# Side-chain edits to a nanobody against methylated-DNA–protein-cysteine methyltransferase

The starting design is a nanobody modelled against the loops and a helix end of a bacterial DNA repair protein, methylated-DNA–protein-cysteine methyltransferase.

Target sequence: MPLPAILHTVAIPTPAGEFQAHFSADGLVRLDFPKRRNDSSLAGPSSLPAPFRTWAEATKAALEDALADRRSAEPAALPPLDLSGATPFRRRVWAELRRIPRGMTQSYGEIAEALGKRRAARAVGGACGANPVPVLIPCHRVLAANGRLGGFSGGLEWKRRLLAIEGVLLT

Starting nanobody: QLQLVESGGGLVQAGGSLRLSCTASGSTVVMGWFRQGPGKEREFVAYINLIYGFTFYADSVKGRFTISRDNAKNTLYLQMNSLKSEDTAVYYCAALVSVSNPDLVWGKGTRVTVSS

Here is the predicted structure of the unmutated complex.
Amino acid sequence: MPLPAILHTVAIPTPAGEFQAHFSADGLVRLDFPKRRNDSSLAGPSSLPAPFRTWAEATKAALEDALADRRSAEPAALPPLDLSGATPFRRRVWAELRRIPRGMTQSYGEIAEALGKRRAARAVGGACGANPVPVLIPCHRVLAANGRLGGFSGGLEWKRRLLAIEGVLLT
Amino acid sequence: QLQLVESGGGLVQAGGSLRLSCTASGSTVVMGWFRQGPGKEREFVAYINLIYGFTFYADSVKGRFTISRDNAKNTLYLQMNSLKSEDTAVYYCAALVSVSNPDLVWGKGTRVTVSS
């Protein structure tokens, strides 16, 4: 499958640092975590034409909701996601991840079982690592056996941070 | 400073039931129970995410123990049914005050002895 063409890359400031959002004609393709050196020269959302400005604003709101100590009464709506560059299997895994409620976790094996593929836990782990839109597709809510962290595309410090915000106690 | 006071421990015969209580002096976002048996390391028993209401249990107690909270009384409960001798331990209440500080606050513990 051809990868979506990126039309705009924009800085999304949050209290946890500056994310980078990458948009195609069809939506959000990739979200990058803040860099340790915050030296981005990217333009902010207000410089974008429609619909990209609206999508950047939705991305910002969704990130701020995900990073907040308290959940708002209404969850922030996501921008459209453009996952068209991914395999059908990866898209199925990511759809299952979106069903995991905030404050809950599942194992890689449980996700594999939900997909009817009991022996695919390692492939599920690979799909979680390939998540192009971390935080908004909540791969941080998937743990290795016995509640161990496993991997995370943003690094384990970010995974621990996101889980702590959600009140998940790592046992 | 948050304080946690456990009560409800005691001696009970195997197969019996006991309910532990833990009263918190202030607001918490997570509360749970740990236990330490004779000569053993402290181990997780159960916790409740008070933000979202989800509960989590160690495999060894699933189906036998139930964690719950009375928000009006600021009190956490552990209902322990079908008790076994291996449940003998000091049970500790633990809590998080906020998600921004991951350090648990601990109670002094309440002793549970299960006789055969």
């Amino acid at each position: 499958m051809p990868l979506p063409a990126i039309l705009h890359t924009v800085a999304i400031p949050t209290p946890a640092g500056e994310f980078q959002a990458h948009f195609s004609a069809d939506g959000l393709v990739r979200l990058d975590f803040p860099k340790r050196r915050n030296d981005s020269s990217l333009a902010g959302p207000s410089s974008l034409p429609a619909p990209f400005r609206t999508w950047a604003e939705a991305t910002k709101a969704a990130l701020e909701d995900a990073l907040a100590d308290r959940r708002s009464a209404e969850p922030a709506a996501l921008p459209p996601l453009d996952l068209s560059g991914a395999t059908p299997f990866r898209r199925r895994v990511w759809a299952e991840l979106r069903r995991i409620p905030r404050g809950m976790t599942q194992s890689y094996g449980e996700i594999a079982e939900a997909l009817g593929k009991r022996r695919a836990a390692r492939a599920v782990g690979g799909a979680c690592g390939a998540n192009p839109v971390p935080v908004l597709i909540p791969c941080h809510r998937v743990l290795a056996a016995n509640g161990r962290l496993g991997g995370f595309s943003g690094g384990l410090e970010w995974k621990r941070r996101l889980l702590a915000i959600e009140g998940v106690l790592l046992t | 400073q948050l304080q946690l006071v456990e009560s409800g421990g005691g001696l009970v015969q195997a197969g019996g039931s006991l309910r532990l209580s833990c009263t918190a002096s202030g607001s918490t976002v997570v509360m749970g129970w740990f236990r330490q048996g004779p000569g053993k390391e402290r181990e997780f028993v159960a916790y409740i995410n008070l933000i979202y209401g989800f509960t989590f249990y160690a495999d060894s107690v699933k189906g036998r123990f139930t964690i719950s909270r009375d928000n009006a009384k600021n009190t956490l409960y552990l209902q322990m049914n079908s008790l076994k001798s291996e449940d003998t331990a000091v049970y500790y209440c633990a809590a998080l005050v906020s998600v921004s500080n991951p350090d648990l606050v601990w109670g002094k513990g309440t002793r549970v002895t299960v006789s055969s």

Numbering is sequential along each chain and follows no antibody scheme. Residues belong to the binder unless labelled as the target's.

Val30, Phe34, Phe44, Tyr47 and Asn49 line the target's C-terminal stretch, Glu166 to Thr171. Tyr52 and Phe54 meet the target loop from Pro101 to Met104, while Val99 rests against target Asp69, Ala164 and Ile165.

Every structure here, and every gain, loss or tie, is computed rather than measured. Each trial edits the baseline, the best design so far.

## Trial 1: p.Tyr47Gln

Tyr47 lies against target Leu169 and hydrogen-bonds to its backbone. On this prediction, p.Tyr47Gln would make binding much weaker, so the baseline stays. No reliable pose emerges to explain why, though the ring may supply packing that this particular design needs.

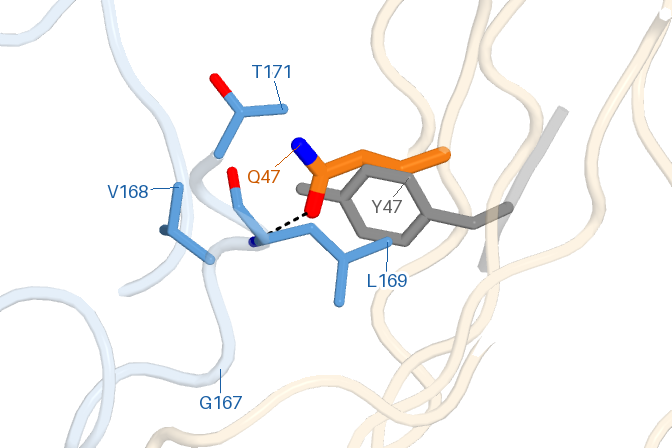
p.Tyr47Gln, with the old side chain gray, the new one orange, and target Gly167, Val168, Leu169 and Thr171 blue. Here and below, any dashes link polar atoms that lie close in one sampled model; the description keeps to bonds found in a majority of the models.

## Trial 2: p.Val30Ser/p.Ile51Leu/p.Tyr52Asn

Val30 touches target Gly167, and Ile51 grazes target Ile165 and Gly167. Tyr52 spans target Arg71, Arg102, Gly103 and Glu166, hydrogen-bonding to Arg102. In this variant, the binder's predicted hold is stronger, and all three edits enter the baseline.

Ser30 hydrogen-bonds to the target backbone at Gly167 and touches target Leu169. Leu51 reaches target Arg71 and Glu166, and Asn52 bonds to the backbone of target Arg102. Small polar side chains plausibly suit these exposed peptide groups, but no edit can be credited alone.

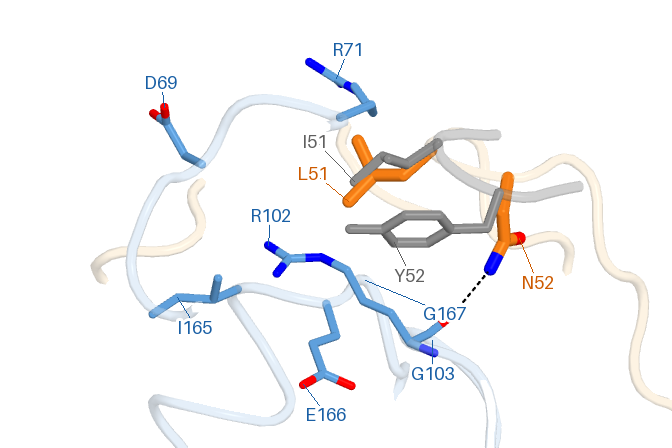
p.Tyr52Asn and p.Ile51Leu with target Arg71, Arg102, Gly103 and Glu166.

## Trial 3: p.Tyr47Gln/p.Ser100Phe

Tyr47 now covers target Val168 and Leu169, keeping its backbone bond, while Ser100 has no consistent partner. With p.Tyr47Gln/p.Ser100Phe, binding rises, per model, and both edits are carried forward.

Gln47 preserves the bond and packing at target Leu169, Phe100 leans on target Asp69, and Val99 gains a backbone-to-backbone hydrogen bond with target Ile165. The glutamine that fares badly in trial 1 is accommodated here, perhaps because of Phe100 or the intervening edits.

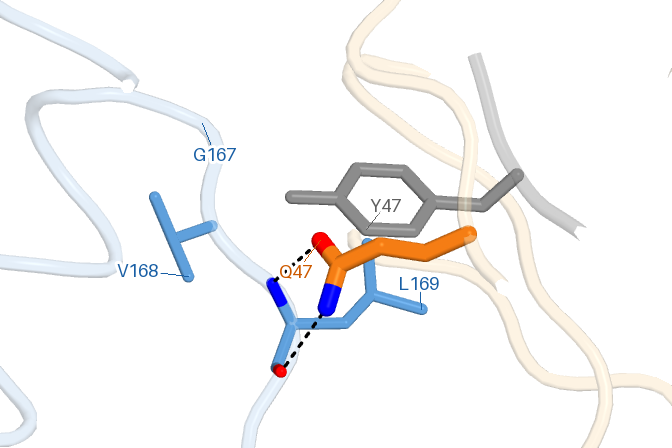
p.Tyr47Gln with target Gly167, Val168 and Leu169.

## Trial 4: p.Leu51Val/p.Val99Phe

Leu51 now only skims target Ile165 to Gly167, and Val99 sits against target Asp69 and Ile165. The prediction for p.Leu51Val/p.Val99Phe: probable impairment, so neither is kept.

Phe99 repeats valine's contacts, and Val51 makes no lasting ones. Asn49 and Phe54 lose touch with target Gly103, suggesting that the cost lies in a shifted fit.

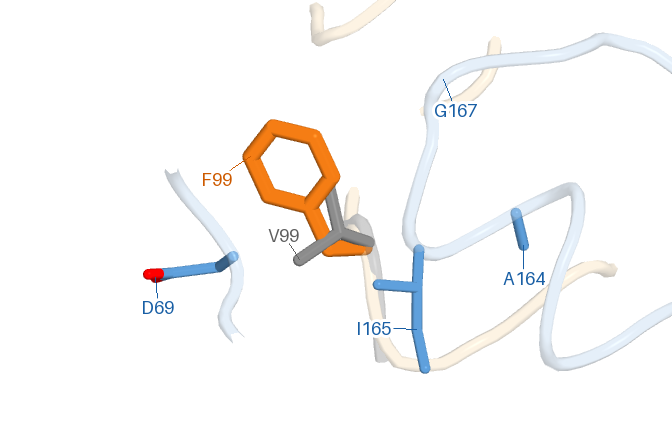
p.Val99Phe with target Asp69, Ala164 and Ile165.

## Trial 5: p.Ser30Asn/p.Phe100Val

Ser30 bonds to the backbone of target Gly167, and Phe100 rests on target Asp69. On this prediction, the pair would make binding much weaker, and the baseline stands.

The variant cannot be placed with confidence. Asparagine may be too long for serine's bond, or valine too short to replace the ring.

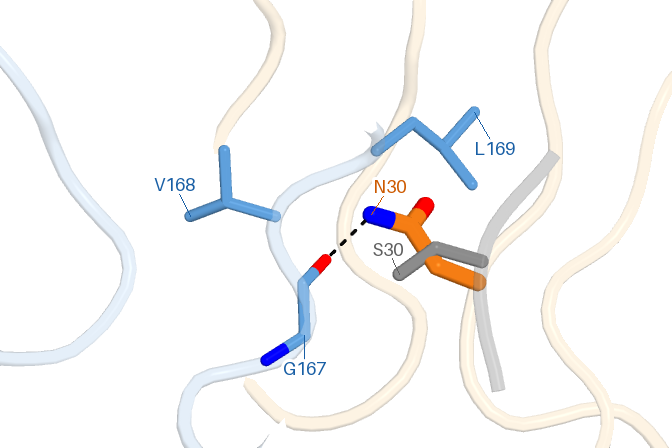
p.Ser30Asn with target Gly167, Val168 and Leu169.

## Trial 6: p.Leu51Ile/p.Ala95Tyr/p.Leu104Tyr

Leu51 brushes target Ile165 to Gly167. Ala95 just reaches target Leu169, against which Leu104 packs. In this variant, the modelled hold is far weaker, and the edits are dropped.

There is no dependable pose to inspect, but two added rings near target Leu169 could crowd it.

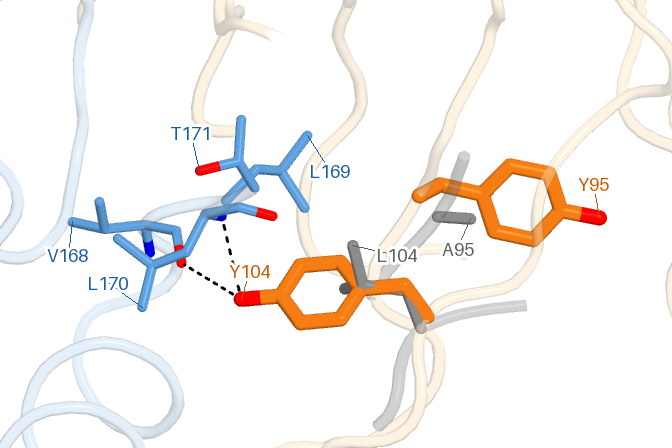
p.Leu104Tyr and p.Ala95Tyr with target Val168 to Thr171.

## Trial 7: p.Gln47Phe/p.Val99Leu

Gln47 bonds to the backbone of target Leu169, and Val99 contacts target Asp69 and Ile165. With p.Gln47Phe/p.Val99Leu, binding drops, per model, leaving the baseline unchanged.

Leu99 keeps valine's contacts. Phe47 covers target Val168 and Leu169, but its side chain cannot make the hydrogen bond. That loss may contribute, though the two edits are not separated.

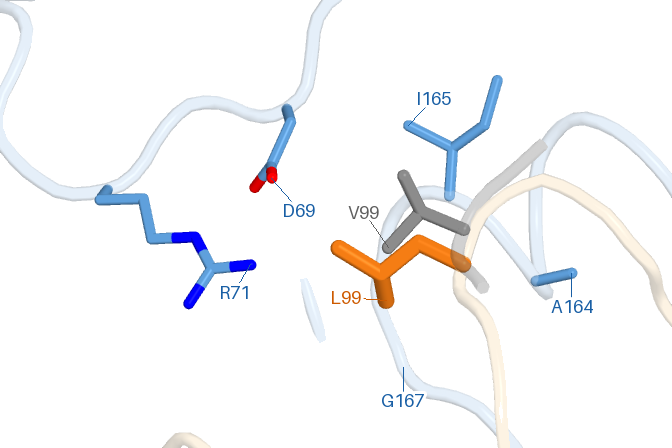
p.Val99Leu with target Asp69, Ala164 and Ile165.

## Trial 8: p.Phe54Ser/p.Phe100Thr

Phe54 lies across target Pro101, Gly103 and Met104, and Phe100 meets target Asp69. The computed effect of this pair: probable impairment, and both rings stay.

Ser54 scarcely reaches the loop, and Thr100 has no stable contact. Hydrogen bonds from Asn49 to target Gly103 and Gly167 disappear, as does Val99's to target Ile165. One or both rings may help seat their neighbours.

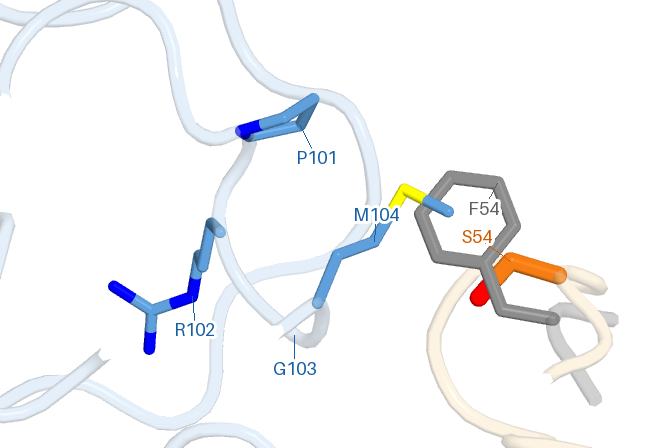
p.Phe54Ser with target Pro101 to Met104.

## Trial 9: p.Leu104Tyr

Leu104 makes a hydrophobic contact with target Leu169. On this prediction, p.Leu104Tyr would make binding much weaker, so leucine remains.

No trustworthy pose results, but tyrosine may be too long and rigid for this spot. This edit alone could account for trial 6, although that does not clear its companions.

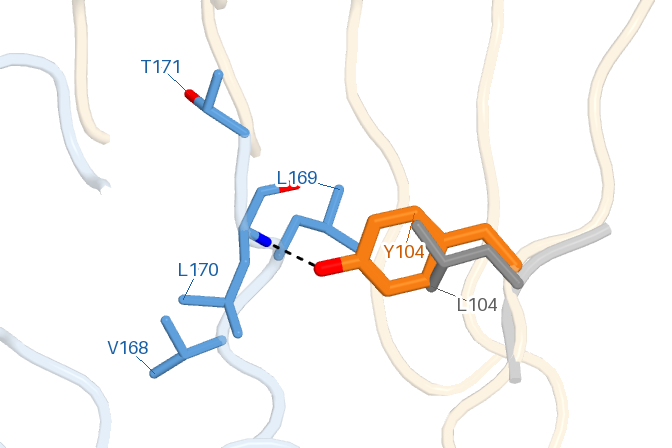
p.Leu104Tyr with target Val168 to Thr171.

## Trial 10: p.Gln47Tyr/p.Asn52Asp/p.Phe56Tyr

Gln47 bonds to target Leu169, Asn52 now only grazes target Arg102 and Gly103, and Phe56 touches target Met104. In this variant, the predicted hold is far weaker, and nothing is kept.

Tyr47 covers target Val168 and Leu169 but bonds to the backbone of target Gly103. Asp52 lightly touches target Arg71, and Tyr56 stays on target Met104. Asn49 loses its bonds to target Gly103 and Gly167, suggesting a rearrangement that cannot be pinned on one edit.

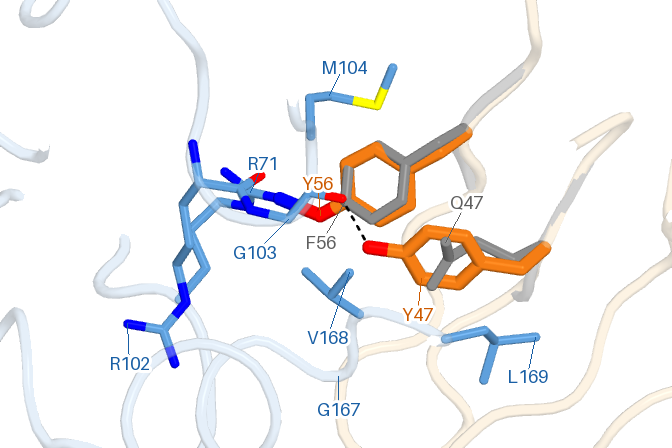
p.Gln47Tyr and p.Phe56Tyr with target Gly103, Met104 and Leu169, the old binder laid onto the new pose.

## Trial 11: p.Asn49Tyr

Asn49 hydrogen-bonds to the target backbone at Gly103, Glu166 and Gly167. With p.Asn49Tyr, binding drops sharply, per model, and asparagine stays.

Tyr49 presses against target Glu166 and Gly167 without those bonds. Val99 also loses its backbone bond, and Phe100 leaves target Asp69. A compact amide apparently fits between these backbone segments as a bulky ring cannot.

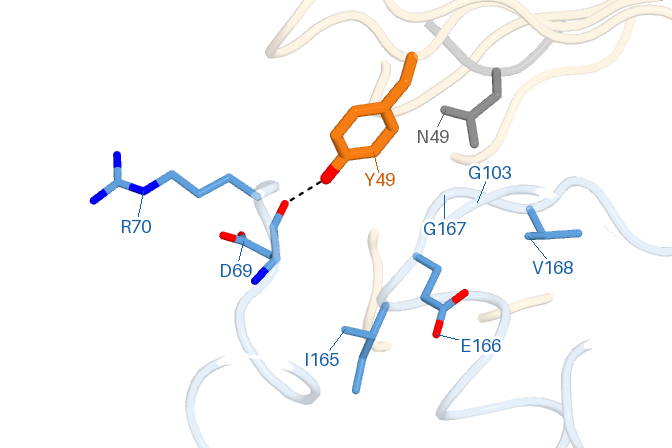
p.Asn49Tyr with target Gly103, Glu166 and Gly167.

## Trial 12: p.Gln47Tyr/p.Phe54Gly/p.Leu104Pro

Gln47 and Leu104 both contact target Leu169, while Phe54 covers target Pro101, Gly103 and Met104. The prediction for these edits: a probable wash, so the baseline is retained.

Tyr47 lies on target Val168 and Leu169 without the hydrogen bond, Gly54 loses the loop, and Pro104 only skims target Leu169 and Leu170. The contacts do not explain why these losses cost so little.

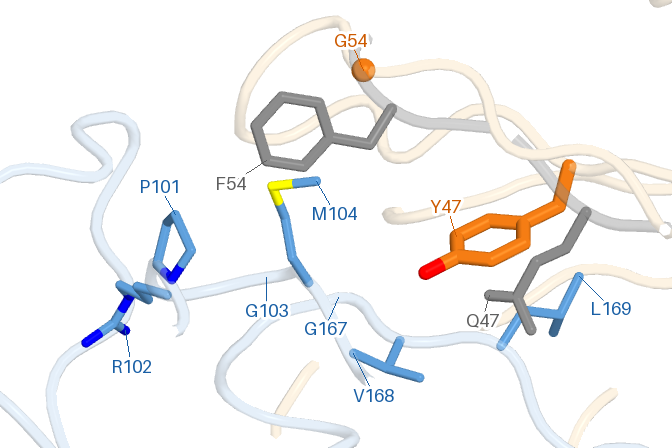
p.Gln47Tyr and p.Phe54Gly with target Pro101 to Met104 and Gly167 to Leu169.

## Trial 13: p.Leu51Arg

Leu51 has only glancing contact with target Ile165, Glu166 and Gly167. On this prediction, p.Leu51Arg would make binding stronger, and it joins the baseline.

Arg51 forms a salt bridge with target Asp69 and lies alongside target Arg71. The charge pair seems to outweigh both the nearby positive charge and the loss of Asn49's bonds to target Gly103 and Gly167.

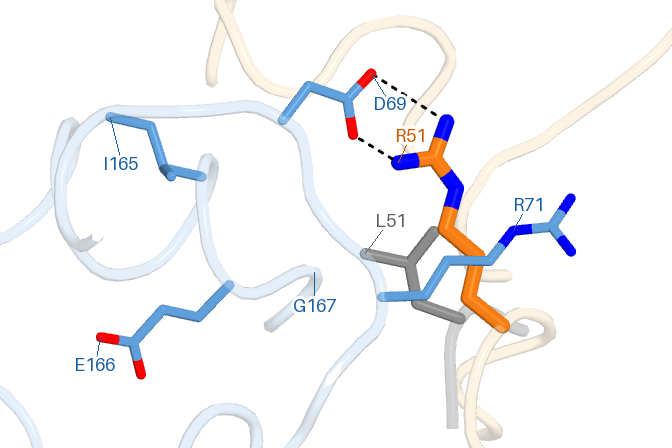
p.Leu51Arg with target Asp69, Arg71 and Glu166.

## Trial 14: p.Gln47Tyr/p.Val99Thr

Gln47 and Val99 bond to the target backbone at Leu169 and Ile165, respectively. In this variant, the computed hold is far weaker, and both edits are set aside.

Both bonds vanish, although Tyr47 covers target Val168 and Leu169 and Thr99 hydrogen-bonds to target Asp69. Arg51 also leaves target Arg71. The new hydroxyl may disturb the salt bridge's surroundings, but its share is not isolated.

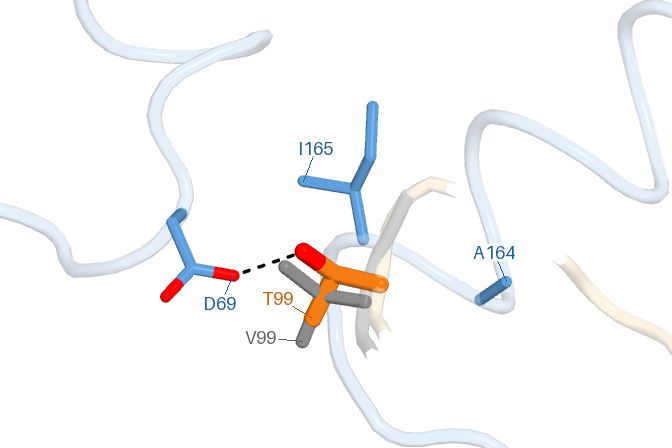
p.Val99Thr with target Asp69, Ala164 and Ile165.

## Trial 15: p.Arg51Glu/p.Phe54Met/p.Val99Trp

Arg51 pairs with target Asp69, Phe54 covers the target loop around Gly103, and Val99 bonds to target Ile165. With these edits, binding drops steeply, per model, and the baseline stands.

Glu51 loses the salt bridge, Met54 touches only target Met104, and Trp99 keeps valine's packing without its backbone bond. Reversing the charge near target Asp69 is one plausible contributor.

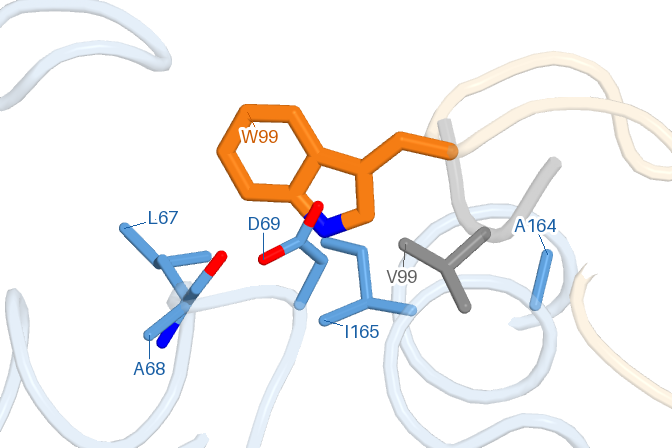
p.Val99Trp with target Asp69, Ala164 and Ile165.

## Trial 16: p.Phe100Asp

Phe100 now rests on target Asp69 and Ile165. The modelled effect of p.Phe100Asp: probable impairment, so phenylalanine remains.

Asp100 finds no steady partner, and Val99's backbone bond is lost. A short, negative side chain likely suits neither the acidic nor the hydrophobic neighbour.

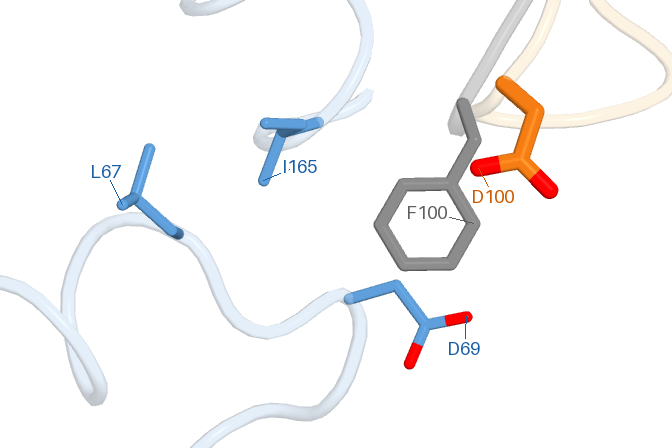
p.Phe100Asp with target Leu67, Asp69 and Ile165.

## Trial 17: p.Ser30Phe/p.Gly32Ile/p.Asp103Met

Ser30 bonds to target Gly167, Gly32 grazes target Leu169, and Asp103 just reaches target Arg160. On this prediction, the three edits would make binding much weaker, and none is kept.

The pose is too uncertain to read. Losing serine's hydroxyl and adding bulk near target Leu169 are possible causes.

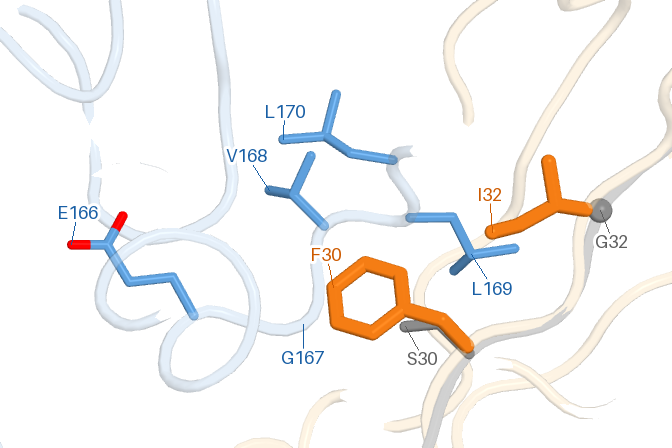
p.Ser30Phe and p.Gly32Ile with target Glu166 to Leu170, the variant laid onto the baseline's pose.

## Trial 18: p.Gly32Met/p.Pro102Gln

Gly32 sits at the edge of target Leu169, and Pro102 rests against target Arg160. In this variant, the predicted hold is far weaker, so the baseline stays.

No convincing placement emerges. Methionine may fill space that the target needs, or removing proline may loosen the binder's loop.

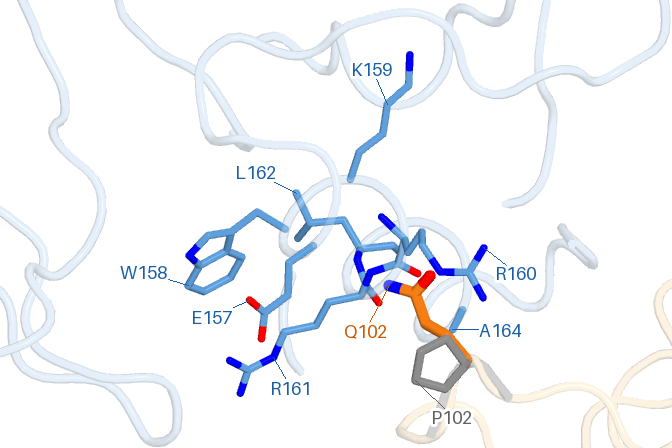
p.Pro102Gln with target Arg160, Arg161 and Ala164, the variant laid onto the baseline's pose.

## The resulting design

The best design is that of trial 13, which differs from the start by p.Val30Ser/p.Tyr47Gln/p.Ile51Arg/p.Tyr52Asn/p.Ser100Phe. Its predicted binding is far better than the starting design's, with moderate confidence in the modelled interface.

Final nanobody: QLQLVESGGGLVQAGGSLRLSCTASGSTVSMGWFRQGPGKEREFVAQINLRNGFTFYADSVKGRFTISRDNAKNTLYLQMNSLKSEDTAVYYCAALVSVFNPDLVWGKGTRVTVSS

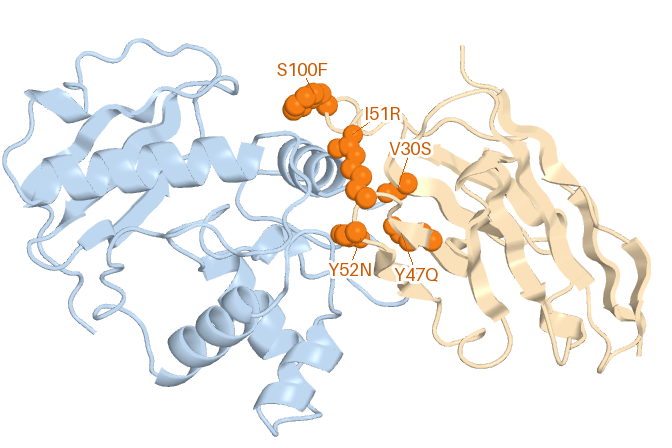
The final complex, with the target pale blue, the binder pale orange and the side chains that differ from the start as orange spheres.

## What this target wants from a binder

Along the target's exposed backbone from Glu166 to Leu169, the predictions favor modest polar side chains: Ser30, Gln47 and, most directly supported, Asn49. The preference at position 47 depends on context, since the starting design does far better with tyrosine.

Around target Asp69 and Ile165, they favor a long positive side chain at 51, compact hydrophobic valine at 99 and an aromatic ring at 100. Phe54 covers the target loop around Gly103 and Leu104 meets target Leu169, though one combination replaces both at no clear cost.

The clearest things to avoid are tyrosine at 49 or 104 and aspartate at 100. On the weaker evidence of combined edits, the predictions also disfavor a negative charge at 51, larger or polar residues at 99, and added bulk at 30 or 32.